Substitutions in a minibinder against an Actinomycetes carrier domain-containing protein

The target is a carrier domain-containing protein from Actinomycetes.

Target sequence: MEANELKSVESTVLEAWCGALGLDVVAPDVPFAALGGDSMRAVRVLSRLWRELGVELPVHTLGNDTTAAELATAVRAHMSGPTA

Starting binder sequence: SARPVRRKIMKKFGKIEKYKKEYEKINQEIANKISVLLRVMKEGDLFAIVTVIDALLEAVPDDTKLNRKFRKDLKKLRKLAEKAIELEAEEAAQ

Predicted complex (target, then binder):
Amino acid sequence: MEANELKSVESTVLEAWCGALGLDVVAPDVPFAALGGDSMRAVRVLSRLWRELGVELPVHTLGNDTTAAELATAVRAHMSGPTA
Amino acid sequence: SARPVRRKIMKKFGKIEKYKKEYEKINQEIANKISVLLRVMKEGDLFAIVTVIDALLEAVPDDTKLNRKFRKDLKKLRKLAEKAIELEAEEAAQ
């Protein structure tokens, strides 16, 4: 369950990136802006992750230089419970 | 239900359009973000509405009368969107 959830997080992030960017496949190590990302596309990615995974991240979490792999790491860290 | 709250959100649409016109004269980057807000409001995407409002609150400084008024209206709209999200989540859990 948890192992499938971890893969599901990476898949969900990649799918959100593909959907927002209009691409069929996204290299997980390429910066968002290099793939045509902009503020609207960042909104679509983060709001989709919030809806699908329950993870509310501020927009600046997905910056121009952020990669899909880095965002997936941030999502996983948030899901692990940063609560004190 | 969330329907009355969603109706209240859409009643703000005209006011947000007026802010877009004001900011087109001042700061095109802010006006572009307002266009995104109007689009996600029309789509009814509550999560996107909150996400765009937060981006706007980061981009609009608390310095001029226009900016302070806009920020206040954005915060009110954000609360409505959050309430709609909570109500729909409760309805889905039943």

All structures and changes in binding described here are computed predictions, not measurements.

The first variant, A55→F in helix 3 of the binder, is predicted to bind better than the starting design. Alanine reaches only the target's V59, whereas phenylalanine lies against A42, V43 and L46 as well. Nearby, binder T51 gains a contact with target L46, and binder D54 with target V59. The ring probably helps by covering a hydrophobic patch that a methyl group leaves mostly open. This variant becomes the best design so far.

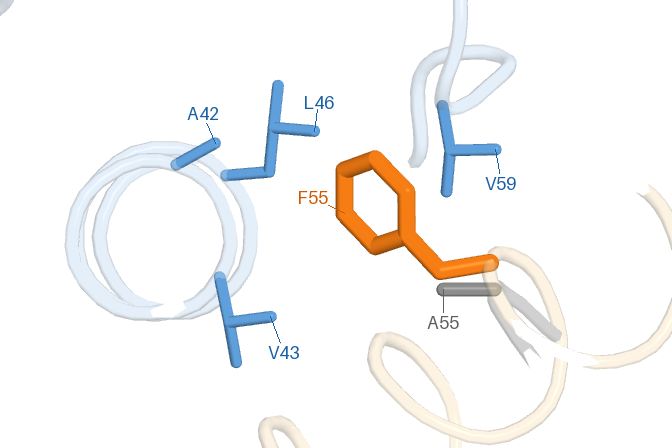
Binder substitution A55→F beside target A42, V43, L46 and V59, with the old side chain in gray, the new one in orange and the target's residues in blue. Each close-up shows one of several predicted models, with close polar atoms joined by dashes; the discussion ignores those that don't recur across predictions.

With E43→V in helix 2, predicted binding is reduced relative to the best design so far. The binder's glutamate forms a salt bridge with target R44, while the short, uncharged valine makes no lasting contact with the target. Loss of the charge pair is the likely cost, and E43 stays.

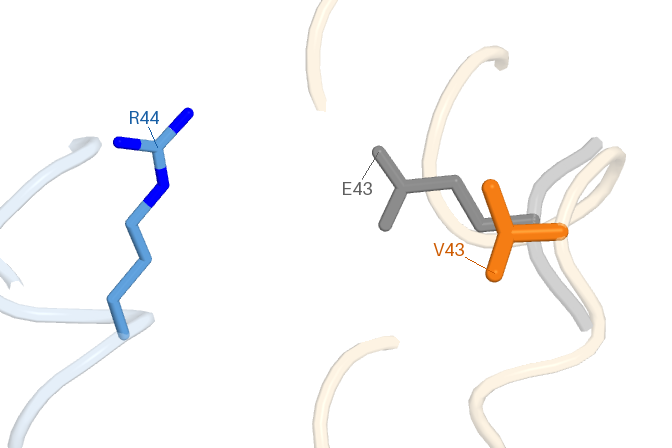
Binder substitution E43→V, shown with target R44.

F47→Q, in helix 3, ranks worse. The binder's phenylalanine rests against target S47, W50 and R51. Glutamine still meets S47 and W50 but loses R51, and its polar amide is presumably a poorer partner than an aromatic ring for the flat face of a tryptophan. The substitution is dropped.

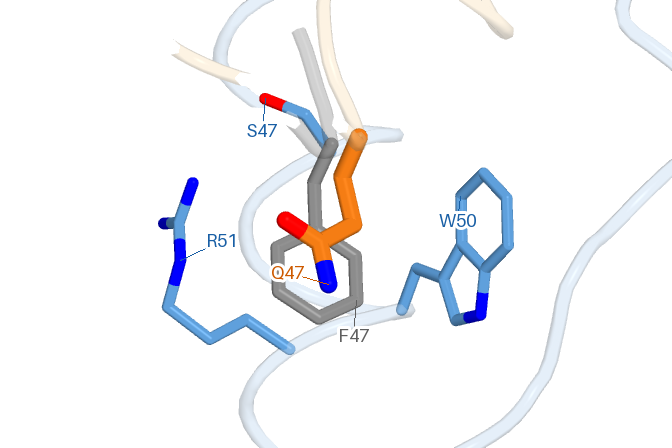
Binder substitution F47→Q, shown with target S47, W50 and R51.

At the same position, F47→G is predicted to bind far worse. Glycine removes the whole side chain that meets target S47, W50 and R51, and the binder can no longer be placed reliably on the target. Together with the glutamine result, this suggests that the site needs a large side chain, although glycine may also destabilize the helix. F47 is kept.

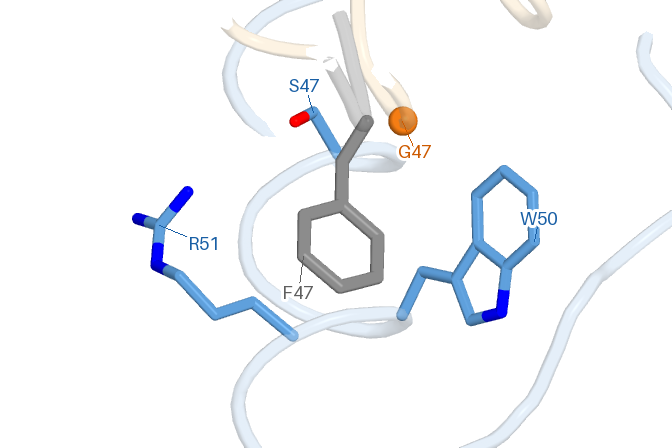
Binder substitution F47→G, shown with target S47, W50 and R51.

The helix 3 substitution V50→W is expected to reduce affinity greatly. In the best design so far, the binder's valine sits against the target's own tryptophan, W50. The variant has no dependable modelled complex, so its contacts cannot be read. A plausible explanation is that a second bulky indole does not fit where the compact valine does. The binder retains V50.

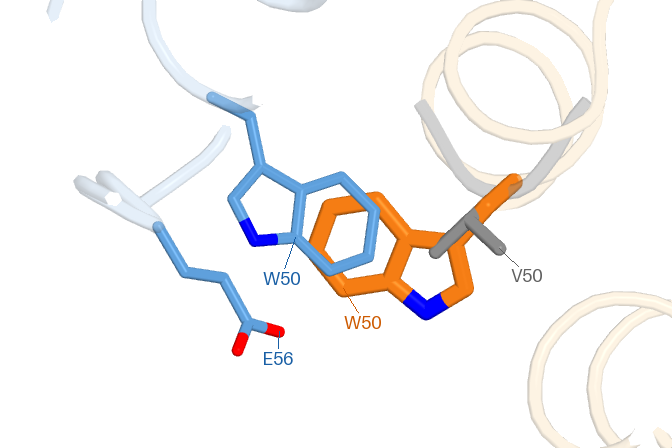
Binder substitution V50→W, shown with target W50 and E56.

F55→N ranks far worse than the best design so far. Of the target patch formed by A42, V43, L46 and V59, asparagine touches only V59. The contacts of binder T51 with target L46 and of binder D54 with target V59 also disappear. Binder E82 is no longer close to the like-charged target E56, but any relief from that appears to be outweighed by putting a small polar group on a nonpolar surface. The variant is set aside.

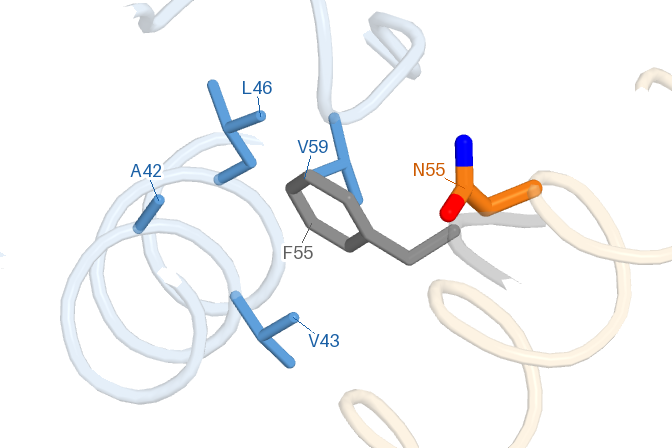
Binder substitution F55→N, shown with target A42, V43, L46 and V59.

With F55→I, predicted binding is also sharply reduced. Isoleucine is hydrophobic, yet like alanine and asparagine it contacts only target V59 and misses A42, V43 and L46. Nonpolar character alone therefore seems insufficient here, and the patch probably calls for the reach and broad face of the ring. F55 remains in place.

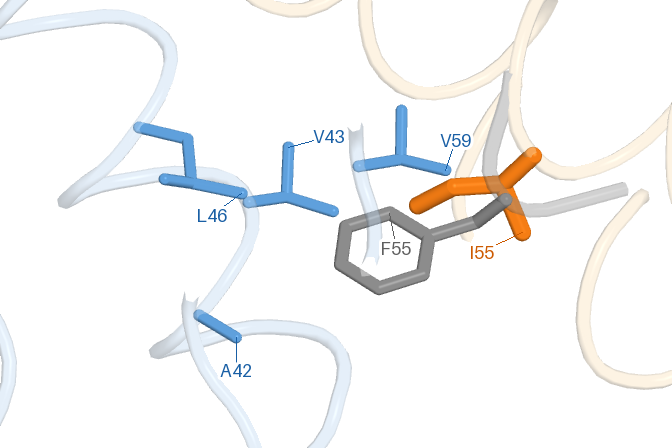
Binder substitution F55→I, shown with target A42, V43, L46 and V59.

D45→K, in the loop between binder helices 2 and 3, is predicted to bind much worse. Aspartate forms a salt bridge with target R51, whereas with lysine the binder's position on the target becomes uncertain. Reversing the charge removes that pairing and would bring a positive group near target R51 and R44, so repulsion may add to the loss. D45 is retained.

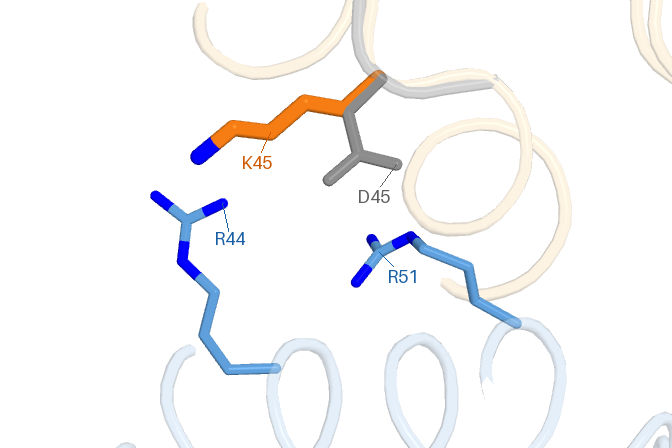
Binder substitution D45→K, with the variant laid onto the earlier design's pose beside target R44 and R51.

E82→R, in helix 4, is expected to enhance affinity. The binder's glutamate lies close to another negative charge, E56 in a target loop, and arginine forms a salt bridge with that residue instead. Binder R78 gives up its own bridge to E56, so the target glutamate in effect changes partners. The gain may therefore come as much from removing repulsion as from the new pair. The best design so far now carries A55→F/E82→R.

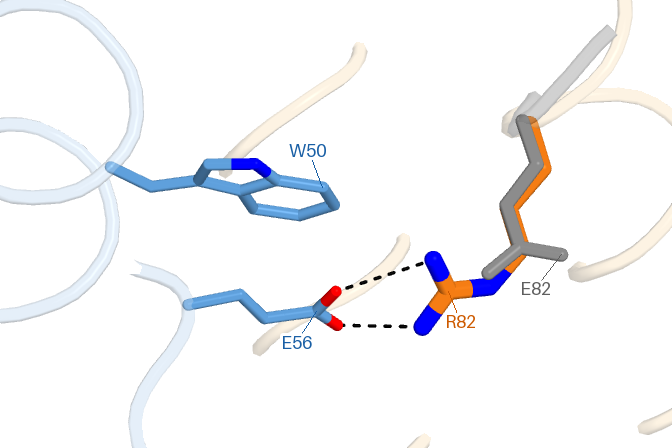
Binder substitution E82→R, shown with target W50 and E56.

Made on that design, V52→W in helix 3 ranks worse. Valine contacts target V43, and tryptophan extends to target M40 too. Binder D45 gains a salt bridge with target R44 and binder F55 now touches target S39, but both T51 and F55 of the binder lose target L46. The large side chain seems to shift helix 3 away from part of the hydrophobic patch, at a cost that the added contacts do not repay. It is not carried forward.

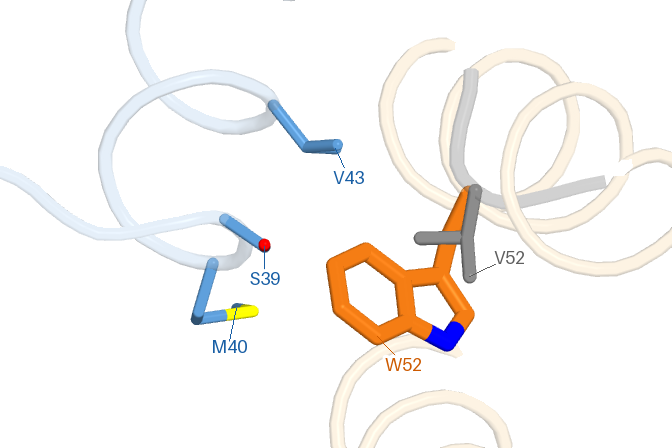
Binder substitution V52→W, shown with target S39, M40 and V43.

After D54→Q in helix 3, predicted binding is essentially unchanged. The binder's aspartate lies against target V59 and near the negative charge of target E56, while glutamine only grazes these residues. Relief of repulsion and loss of packing may cancel, or neither may matter much. The best design so far keeps D54.

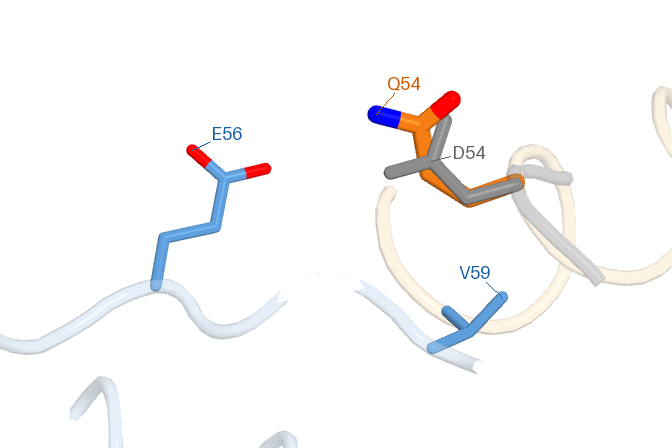
Binder substitution D54→Q, shown with target E56 and V59.

E58→D, farther along helix 3, ranks about level with the best design so far. Glutamate contacts target V59, whereas the shorter aspartate lies against target H60 and forms a hydrogen bond to it. The two arrangements appear to be of similar value, so a new hydrogen bond need not be a net gain. E58 stays.

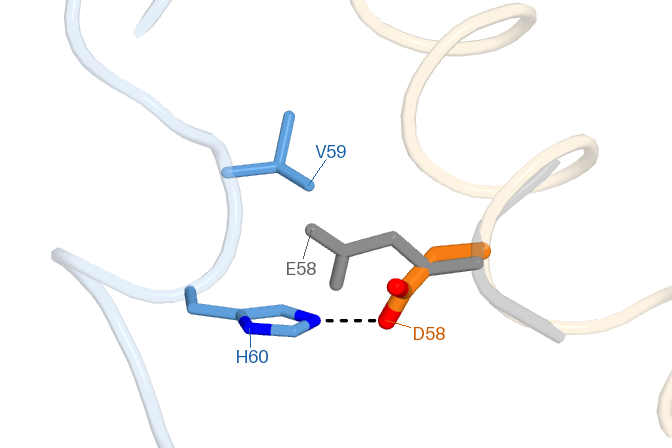
Binder substitution E58→D, shown with target V59 and H60.

With V52→A, predicted binding is improved. Alanine keeps the contact that valine makes with target V43, and the new contacts appear on the binder's helix 2, where K33 forms a hydrogen bond to target S39 and V36 comes against target S39 and V43. A smaller side chain probably lets that helix settle closer to the target, which also fits the worse ranking of tryptophan at this position. The best design so far becomes V52→A/A55→F/E82→R.

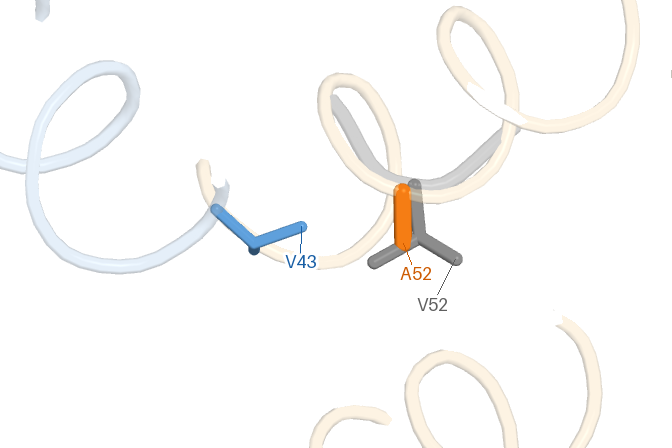
Binder substitution V52→A, shown with target V43.

T51→I, in helix 3, is expected to leave affinity about the same. The binder's threonine touches target V43 and L46, and isoleucine adds S47, W50 and V59. Wider nonpolar coverage often helps, and the contacts do not explain why it makes no clear difference here. T51 is kept.

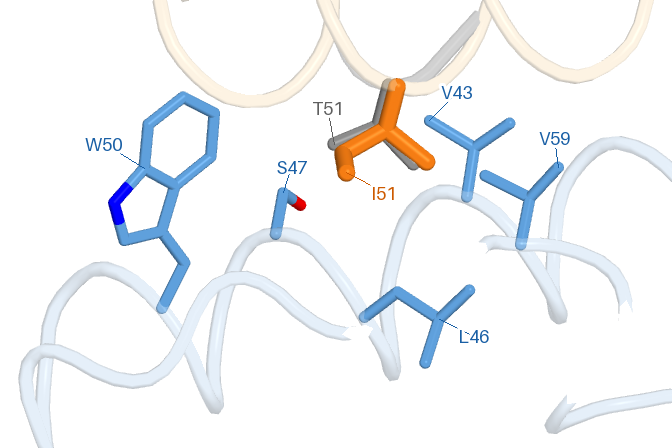
Binder substitution T51→I, shown with target V43, L46, S47, W50 and V59.

The E58→H variant is predicted to bind about as well as the best design so far. Histidine rests against target V59 just as glutamate does. Since glutamate, aspartate and histidine rank alike, binder position 58 seems to depend little on a negative charge or an exact shape. The substitution is not adopted.

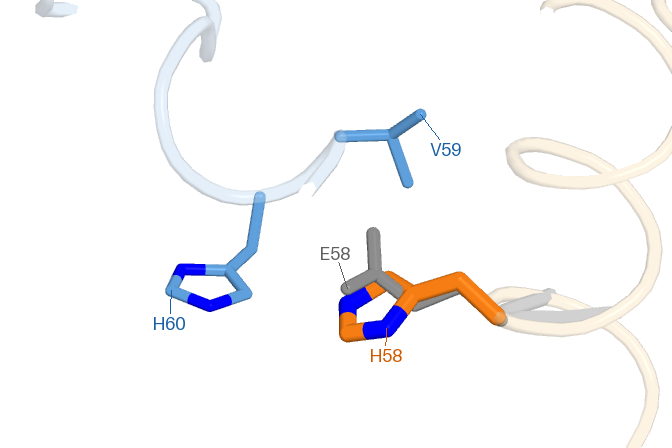
Binder substitution E58→H, shown with target V59 and H60.

K33→N, in helix 2, makes no appreciable difference to predicted binding. Asparagine preserves the hydrogen bond that the binder's lysine makes to target S39, which suggests that neither the length nor the positive charge of lysine is needed for it. The design continues with K33.

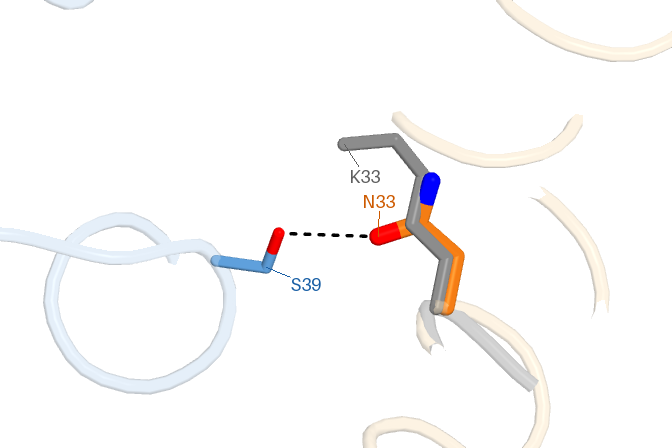
Binder substitution K33→N, shown with target S39.

For T51→V, the ranking is about the same as for the best design so far. Valine is close to threonine in shape, with a methyl in place of the hydroxyl, and it keeps target V43 and L46 while adding S47 and W50. As with isoleucine, the extra contacts bring no clear predicted benefit, and the hydroxyl appears dispensable too. The binder keeps T51.

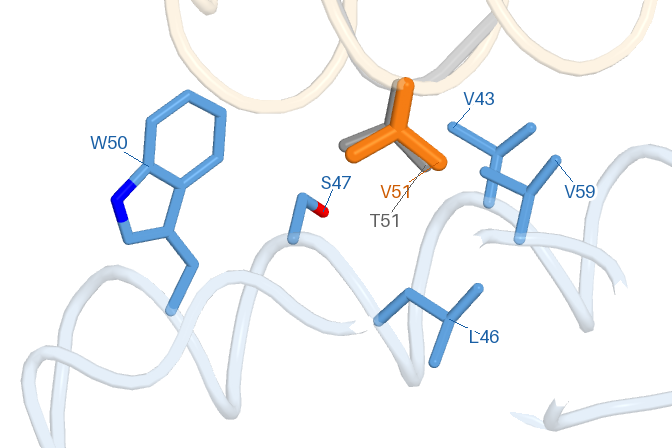
Binder substitution T51→V, shown with target V43, L46, S47, W50 and V59.

The best design overall carries V52→A/A55→F/E82→R. It is predicted to bind far better than the starting design, and its interface is modelled with confidence.

Final binder sequence: SARPVRRKIMKKFGKIEKYKKEYEKINQEIANKISVLLRVMKEGDLFAIVTAIDFLLEAVPDDTKLNRKFRKDLKKLRKLARKAIELEAEEAAQ

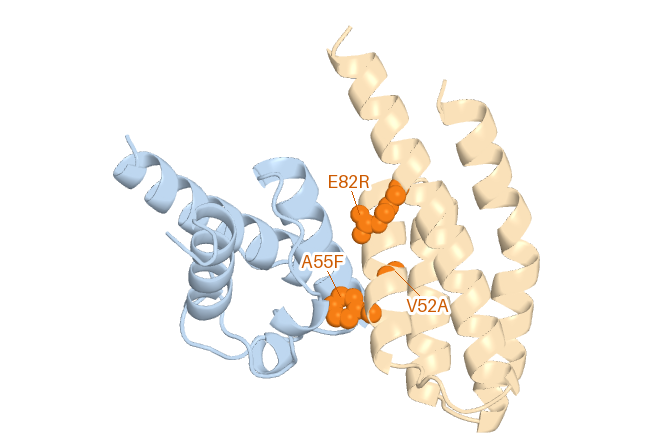
The whole final complex, with the target in pale blue, the binder in pale orange and the side chains that differ from the start as orange spheres.

Against this target, the predictions favor a binder whose helix 3 presents nonpolar side chains of well-matched size. Phenylalanine is the best residue tried at binder position 55, where it covers target A42, V43, L46 and V59, and at position 47, where it meets target S47, W50 and R51. Between these rings, compact residues do better than bulky ones, with valine at binder position 50 against target W50 and alanine at position 52 against target V43. Binder V36 and I85 add packing from the neighbouring helices, although no variant tests them.

Around this core, the predictions favor charges opposite to the target's: acidic residues at binder positions 43 and 45 for target R44 and R51, and arginine at binder position 82 for target E56. Binder positions 33, 51, 54 and 58 tolerate the substitutions tried without clear gain, even where contacts are added. The predictions argue against smaller or polar replacements for binder F47 and F55, tryptophan at positions 50 or 52, removing the charge at 43 or reversing it at 45, and leaving an acidic residue at 82.